Mutating an antibody Fv against a DUF4377 protein

The target was a DUF4377 domain-containing protein from Bacteroidota, and the sequence used may be just one domain of it. The site addressed by the antibody Fv spanned several strands and nearby loops, where hydrophobic and charged side chains lay side by side. All structures and outcomes described here were computed, and none was measured in an experiment.

Target sequence: MQCSKNSAESNEKIMIVGPQLVDCEGVSPMKCMQVKAKESDNWEYFYGNIQGFNYESGYEYVIKVKVEEVKNPPADGSSQQYTLITQVSKTKK

Starting Fv: VH: EVQLVESGGGLVQPGGSLRLSCAASGFSLDFFNVHWVRQSPGKGLEWVARIDTSNGDTRYADSVKGRFTISADTSKNTAYLQMNSLRAEDTAIYYCSRGGYGQPRDMRYWGQGTLVTVSS VL: DIQMTQSPILLSASVGDRVTITCRASQDISSYFAWYQQRTNGSPRLLIYSASVLASGVPSRFSGSRSGTDFTLTISSLQPEDIADYYCQQSGGGPFTFGAGTKVEIK

Predicted starting complex, target first:
């Protein structure tokens, strides 16, 4: 029996998290994680939070996350919510 | 490096169909909202559609609802815009664009565009 | 839909001038707002997001600000490479909408 389709397939993803926070700017100055989906990709800034993920500088992580759209466009401003499912690895760098 | 490359534009008659592709490289498409935005001399920049590749949710401008379908094939790292029942006013350069990690609303990266001409 | 009223349509200024482009949203959009630059024969380029945040690689002479539903792009010292069309865009509600654009030229 198949579970319903698109949600399961698009729900869980592997993300690589770099070992250092970088200065970046949201509405105010902040620190951003650097992330990518594959080893071959370039690092990019992650401007949000990953719920349940306790980031420590000095480590490169491989994590499995759930990515969901947060509904309520006018008031909330729809955005993606990232939630940690599994920390696959944590490697000192 | 992040790249988006549109293709599939061309000359088509009114009432015809065309399928645009947005091939992505340097990132995994399934983390992002992908947008199609078109530009014409008379109307400037006009947002057309978006897909949230994380859950398949789609949104369309009123001018294209029922005629255009946005989709993505994450195994090919490619997004698509299926355009049916084309009209002269659909003539434009079509761009695909991508949001940022954790910021799905901005259009952080843009392709070079592909021209669609709808003419008899 | 949320209308973005952009002005001026055409801006002529000298190199070194401080120039200002404005957009007004027809309703509250918080800071879900961006500025784009488009040079001749080029694609749009993100300059400012979240109303005031400078995108990576954008020169510091560009800045953005918000006061209620009024949004401003400022170029503190206009350079020849800033000749372009500039567009504002809201992402705060309904379908995303753009301003009509501002052509910036050197006089």
């Amino acid at each position: 029996m198949q579970c319903s389709k698109n949600s399961a397939e698009s729900n869980e993803k592997i993300m690589i998290v770099g070992p250092q926070l970088v200065d970046c700017e949201g509405v105010s100055p902040m620190k951003c994680m650097q992330v990518k989906a594959k080893e071959s990709d370039n690092w990019e800034y992650f401007y949000g939070n990953i719920q349940g993920f306790n980031y420590e500088s000095g480590y490169e992580y491989v994590i499995k996350v759930k990515v969901e759209e947060v509904k309520n466009p006018p008031a909330d401003g729809s955005s993606q919510q990232y939630t940690l499912i599994t920390q696959v690895s944590k490697t000192k760098k | 490096e992040v790249q988006l490359v549109e293709s599939g534009g061309g000359l088509v008659q009114p009432g015809g169909s065309l399928r645009l592709s947005c091939a992505a490289s340097g990132f995994s498409l399934d983390f992002f909202n992908v947008h199609w935005v078109r530009q014409s001399p008379g109307k400037g920049l006009e947002w057309v559609a978006r897909i949230d590749t994380s859950n398949g949710d789609t949104r369309y401008a009123d001018s294209v609802k029922g005629r255009f379908t946005i989709s993505a094939d994450t195994s090919k790292n490619t997004a698509y815009l299926q355009m049916n029942s084309l009209r002269a006013e659909d003539t434009a350069i079509y761009y695909c664009s991508r949001g940022g990690y954790g910021q799905p609303r901005d259009m952080r990266y843009w392709g070079q565009g592909t021209l669609v001409t709808v003419s008899s | 839909d949320i209308q973005m009223t952009q002005s001026p349509i055409l801006l002529s200024a000298s190199v070194g001038d401080r120039v200002t482009i404005t957009c007004r949203a027809s309703q509250d959009i918080s800071s879900y707002f961006a500025w784009y630059q488009q040079r001749t024969n080029g694609s749009p380029r993100l300059l400012i997001y979240s109303a005031s945040v400078l995108a990576s690689g954008v020169p510091s002479r560009f800045s953005g600000s918000r006061s209620g539903t009024d949004f401003t792009l400022t170029i503190s010292s206009l350079q020849p490479e800033d000749i372009a069309d500039y567009y504002c865009q809201q992402s705060g509600g309904g379908p995303f909408t753009f301003g009509a654009g501002t052509k910036v030229e050197i006089k």

Residues were numbered sequentially along each chain, without an antibody numbering scheme. At the start, heavy-chain F31 and Y101 lay against the target's strands and an adjoining loop, heavy-chain R98 formed a salt bridge with target E44, and light-chain Y49 and V53 met the loop around target E25. Each mutant was built on and compared with the template, meaning the best design up to that point.

The first mutant combined heavy-chain N33Y in CDR-H1 with light-chain S31N in CDR-L1. The original asparagine grazed target Q80, and the serine had no lasting contact. The pair was predicted to boost binding and entered the template. The new tyrosine only brushed target E69 and Q80, and the new asparagine target A75 and D76. Elsewhere, heavy-chain V2 settled against target E44, while heavy-chain G26 and S28 gained hydrogen bonds to target N42 and D41, respectively. The benefit may therefore have come from how the Fv was seated, though neither mutation could be credited alone.

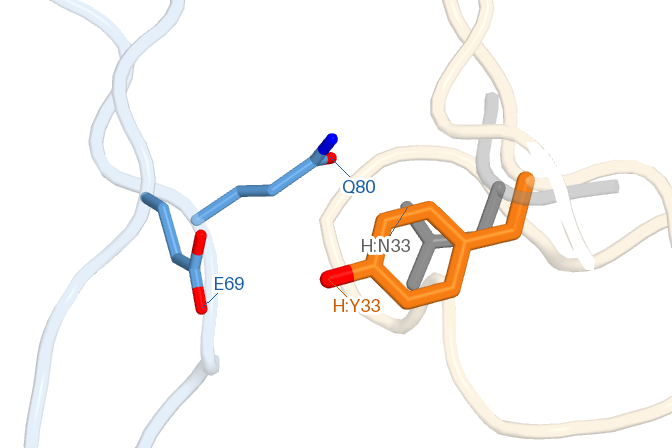
Heavy-chain N33Y is shown near target E69 and Q80, with the old side chain gray, the new one orange and target residues blue. Each close-up shows one of several predicted models, with close polar atoms joined by dashes; the description keeps to bonds found in a majority of the models.

Heavy-chain Y101F removed the hydroxyl from a CDR-H3 tyrosine that rested against target V35, E44 and F46 and shared a backbone hydrogen bond with target Y47. Predicted affinity was far lower, and the template was kept. The mutant could not be placed reliably on the target. Since phenylalanine retains the ring, the hydroxyl probably mattered, although the contacts revealed no partner for it.

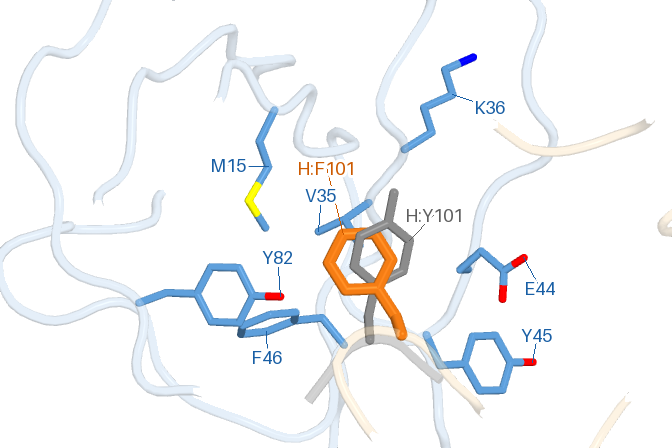
Heavy-chain Y101F is shown with target V35, E44, F46 and their neighbors.

Heavy-chain Y109F made the same chemical change at a CDR-H3 residue that only skimmed target E44. It was predicted to be harmless but brought no gain and was not adopted. Phenylalanine made the same faint contact, suggesting that this peripheral hydroxyl contributed little.

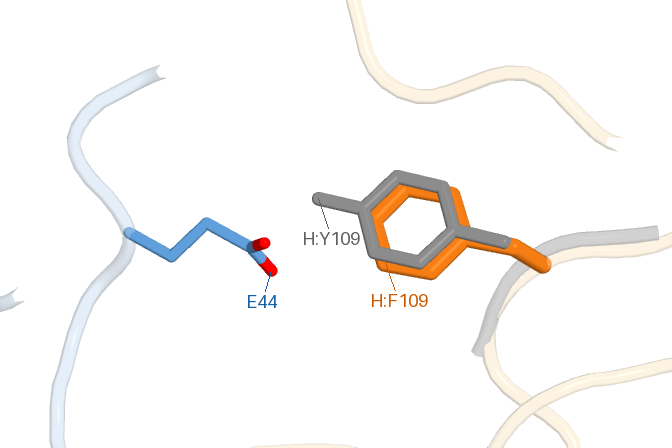
Heavy-chain Y109F is shown beside target E44.

The next mutant paired heavy-chain F31L and Y101L. The phenylalanine, in CDR-H1, had nestled among target K13, M15, A37 and Y82, while the tyrosine covered target V35, E44 and F46. The mutant was far inferior by the score and was dropped. No dependable binding geometry emerged. Leucine is hydrophobic but lacks a broad, flat face, so lost packing at either position was a plausible cause.

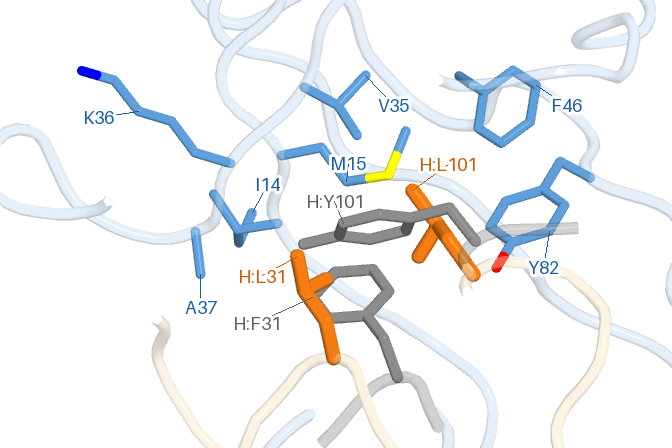
Heavy-chain F31L and Y101L appear among target M15, V35, A37, F46 and Y82.

Heavy-chain Y101K put a flexible, positively charged side chain where the ring had met target V35, E44 and F46. It was predicted to diminish binding greatly, leaving the template unchanged. The modelled complex was too uncertain to interpret. Lysine can pair with glutamate, but any attraction to target E44 apparently failed to make up for the lost tyrosine.

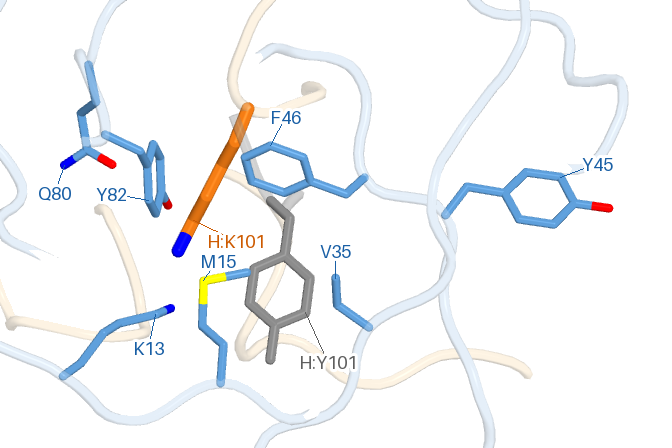
Heavy-chain Y101K is drawn with target M15, V35, F46 and Y82.

Heavy-chain Y101N and R105K changed that tyrosine together with a CDR-H3 arginine that leaned on target S79 and hydrogen-bonded to it. The combination was predicted to be very harmful and was discarded. The Fv had no well-defined placement. Asparagine probably could not fill the tyrosine's space, though the cost of the lysine could not be separated out.

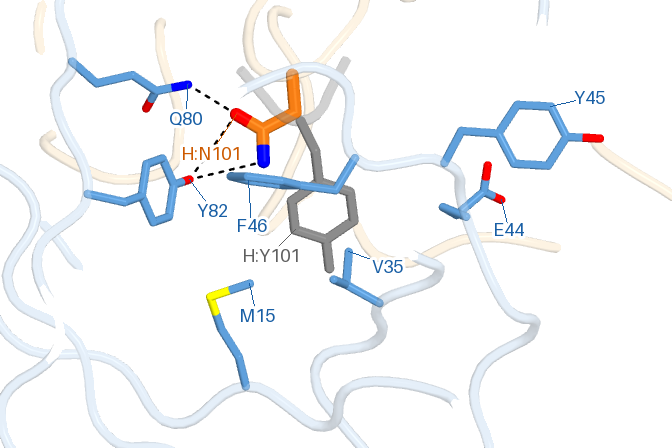
Heavy-chain Y101N is shown near target V35, E44, F46 and Y82.

Another mutant joined heavy-chain F31L with Y101M, replacing the rings that touched target M15 and Y82 in one case and V35 and F46 in the other. Predicted affinity was much lower, so neither mutation was kept. No trustworthy contacts could be read. Methionine adapts to many hydrophobic surfaces, but flexibility seemed a poor substitute for aromatic shape in this pair.

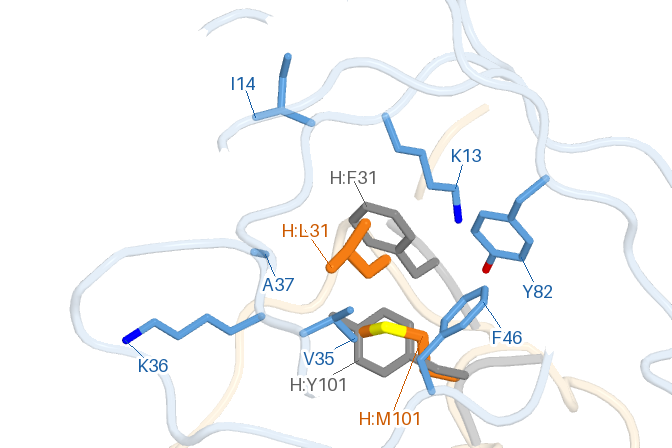
Heavy-chain F31L and Y101M appear with target K13, V35, A37, F46 and Y82.

Heavy-chain S28T in CDR-H1 came with light-chain S56R in CDR-L2. The heavy-chain serine hydrogen-bonded to target D41, and the light-chain serine just reached target Y45. This mutant was superior by the score and became the template. Threonine kept the bonds to target D41 and added packing against target A37, while arginine lay along target Y45 and hydrogen-bonded to it. Both added contact surface, so either or both could have supplied the gain.

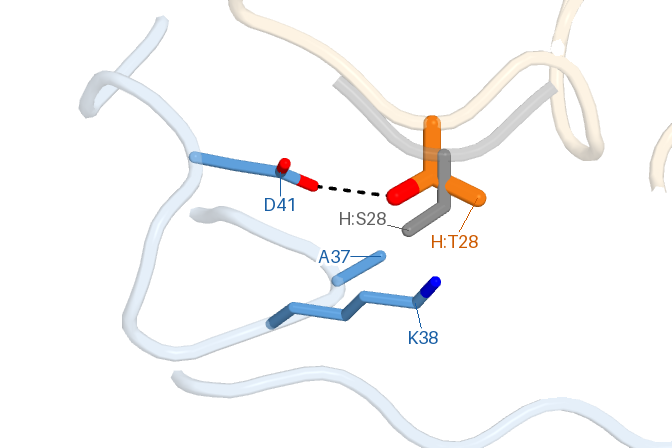
Heavy-chain S28T is shown with target A37, K38 and D41.

Heavy-chain S54D altered a CDR-H2 serine that made a backbone hydrogen bond with target K13. It was predicted to diminish binding and was set aside. Aspartate did form a salt bridge with that lysine, and heavy-chain D52 and D57 no longer sat near the like charge of target E69. However, the backbone bond between heavy-chain Y101 and target Y47 disappeared, and that loss may have outweighed the better charge pairing.

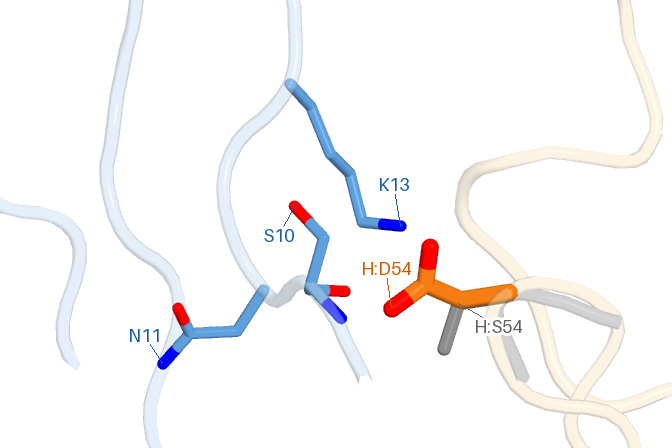
Heavy-chain S54D is shown near target S10, N11 and K13, with the old binder overlaid on the new pose.

Heavy-chain F31M and Y101F changed the residues lying against target K13, M15, A37 and Y82 and against target V35, E44 and F46, respectively. Together they were predicted to be strongly harmful, and the template stood. The structure was too doubtful to explain why, but Y101F alone had already caused a large predicted loss, so little could be learned about the methionine.

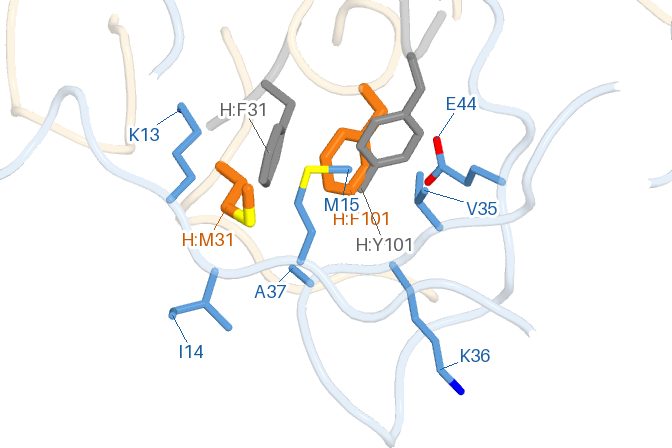
Heavy-chain F31M and Y101F are drawn among target K13, M15, V35, A37 and E44.

Heavy-chain Y101F was then paired with light-chain Y32F in CDR-L1. The heavy-chain tyrosine touched target V35, E44 and F46, and the light-chain one target A75. The mutant was far inferior by the score and was not retained. Light-chain F32 kept its contact, and heavy-chain F101 additionally reached target M15 and Y82. Yet the Fv shifted, and target Y47 lost both its backbone bond to heavy-chain position 101 and its packing with heavy-chain Q103. This hinted that the heavy-chain tyrosine helped hold CDR-H3 in register.

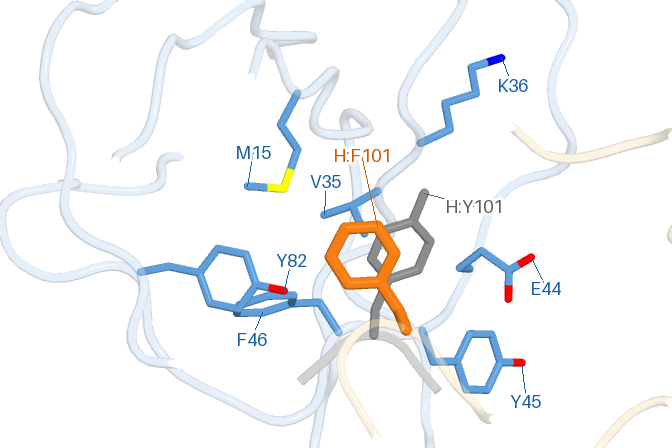
Heavy-chain Y101F appears with target M15, V35, E44, F46 and Y82.

Heavy-chain Y33W enlarged a residue in light contact with target S79 and Q80, while light-chain R56S removed the arginine engaging target Y45. Predicted affinity was far lower, and both mutations were rejected. Tryptophan only grazed target E69 and Q80, and serine made no persistent contact. Heavy-chain S54 and Y101 lost their backbone bonds to the target, and heavy-chain R108 came off target Y47. The added bulk, the missing arginine or both may have unsettled the interface.

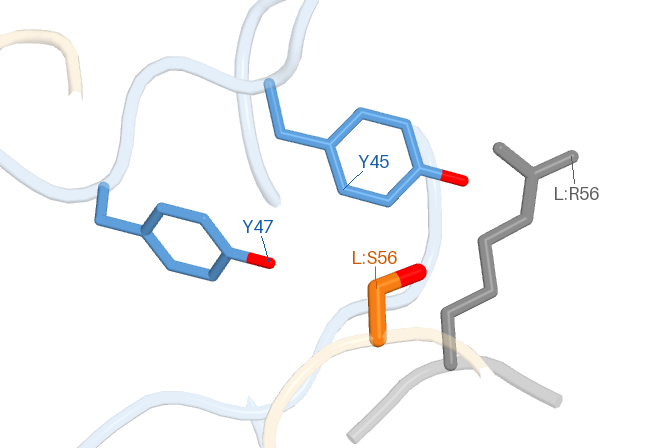
Light-chain R56S is shown beside target Y45 and Y47.

Heavy-chain N55Q in CDR-H2 accompanied light-chain L54I in CDR-L2. The asparagine had no stable contact, whereas the leucine lay against target G26 and V27 and shared a backbone bond with that glycine. Predicted affinity was essentially unchanged, and the template stayed. Glutamine bonded to the backbone of target V67, and heavy-chain R108 gained a salt bridge with target E25. Isoleucine merely brushed that glutamate, however, and heavy-chain S54 lost its bond to target K13. Gains and losses seemed to cancel.

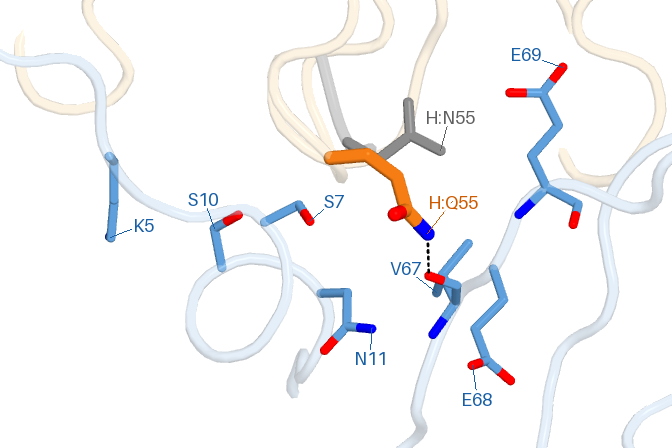
Heavy-chain N55Q is drawn near target S10, N11, V67 and E69.

Heavy-chain Q103L replaced a CDR-H3 glutamine that rested on target Y47. It was predicted to be helpful and was carried forward. Leucine rested on the same ring, where a nonpolar side chain was probably a better match than an amide. Heavy-chain D52 also ceased to lie close to target E69, which may have eased repulsion.

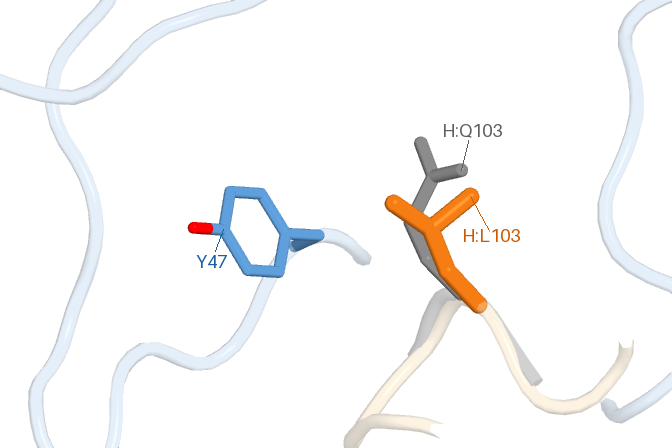
Heavy-chain Q103L is shown against target Y47.

Heavy-chain G100A added a methyl group to a CDR-H3 residue with no consistent target contact. It was predicted to boost binding and joined the template. Alanine packed against target Y47, and light-chain V53 gained contact with target V27. The methyl likely filled a small gap and may also have stiffened the loop.

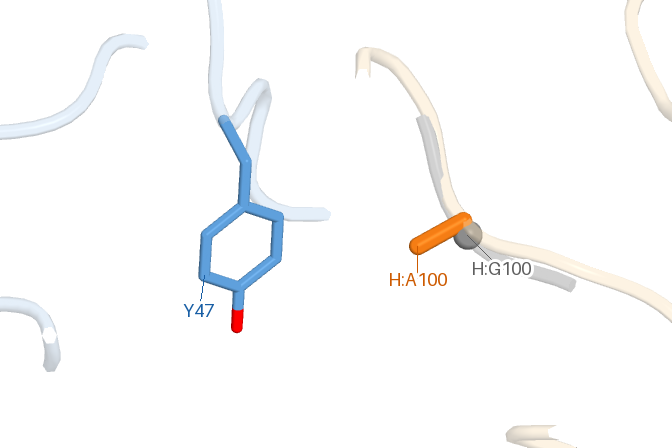
Heavy-chain G100A is shown next to target Y47.

Heavy-chain F32I and Y101Q replaced a CDR-H1 ring that skimmed target E44 and the tyrosine that now touched target M15, V35, E44 and F46. They were predicted to diminish binding sharply and were not kept. No credible arrangement of the complex emerged. Loss of the tyrosine was the likely cause, given the earlier mutants, although F32I was never tested alone.

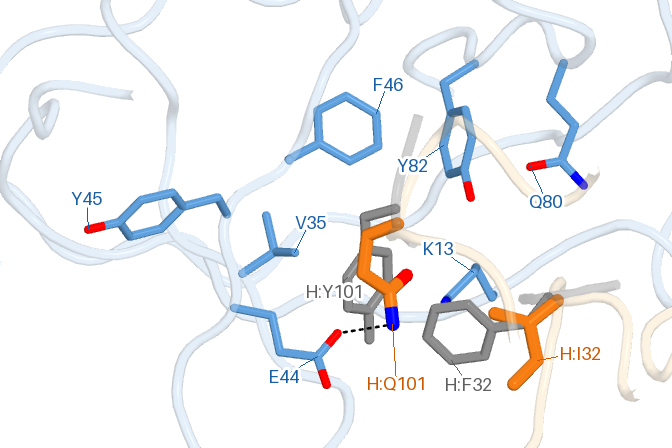
Heavy-chain F32I and Y101Q appear among target V35, E44, F46 and Y82.

The best design carried heavy-chain S28T, N33Y, G100A and Q103L with light-chain S31N and S56R. Its predicted affinity was far higher than that of the starting Fv, and its interface was modelled with confidence.

Final Fv: VH: EVQLVESGGGLVQPGGSLRLSCAASGFTLDFFYVHWVRQSPGKGLEWVARIDTSNGDTRYADSVKGRFTISADTSKNTAYLQMNSLRAEDTAIYYCSRGAYGLPRDMRYWGQGTLVTVSS VL: DIQMTQSPILLSASVGDRVTITCRASQDISNYFAWYQQRTNGSPRLLIYSASVLARGVPSRFSGSRSGTDFTLTISSLQPEDIADYYCQQSGGGPFTFGAGTKVEIK

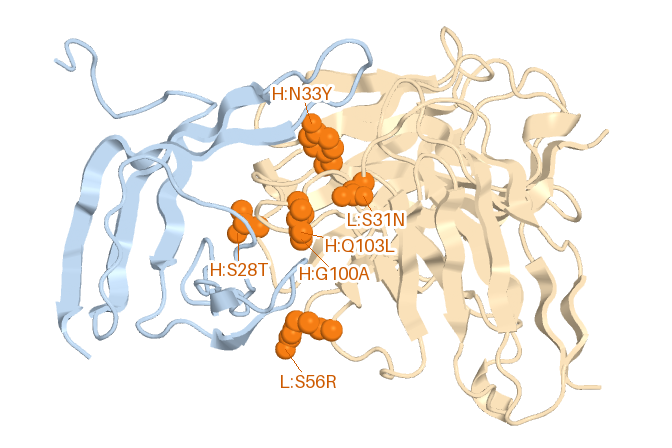
The whole final complex is shown with the target pale blue, the binder pale orange and the side chains that differ from the start as orange spheres.

Above all, the predictions favored tyrosine at heavy-chain 101, seated on target M15, V35, E44 and F46 with its backbone bonded to target Y47. Every mutant lacking it fared far worse, even with phenylalanine in its place. Heavy-chain F31 covered the adjoining patch and seemed worth keeping, though it was never changed alone. Target Y47 favored nonpolar neighbors, namely alanine at heavy-chain 100 and leucine at 103. Paired mutations supported heavy-chain T28 by target D41 together with light-chain R56 on target Y45, and heavy-chain Y33 together with light-chain N31. The predictions argued against aspartate at heavy-chain 54, despite its salt bridge, and against combining tryptophan at heavy-chain 33 with loss of the light-chain arginine.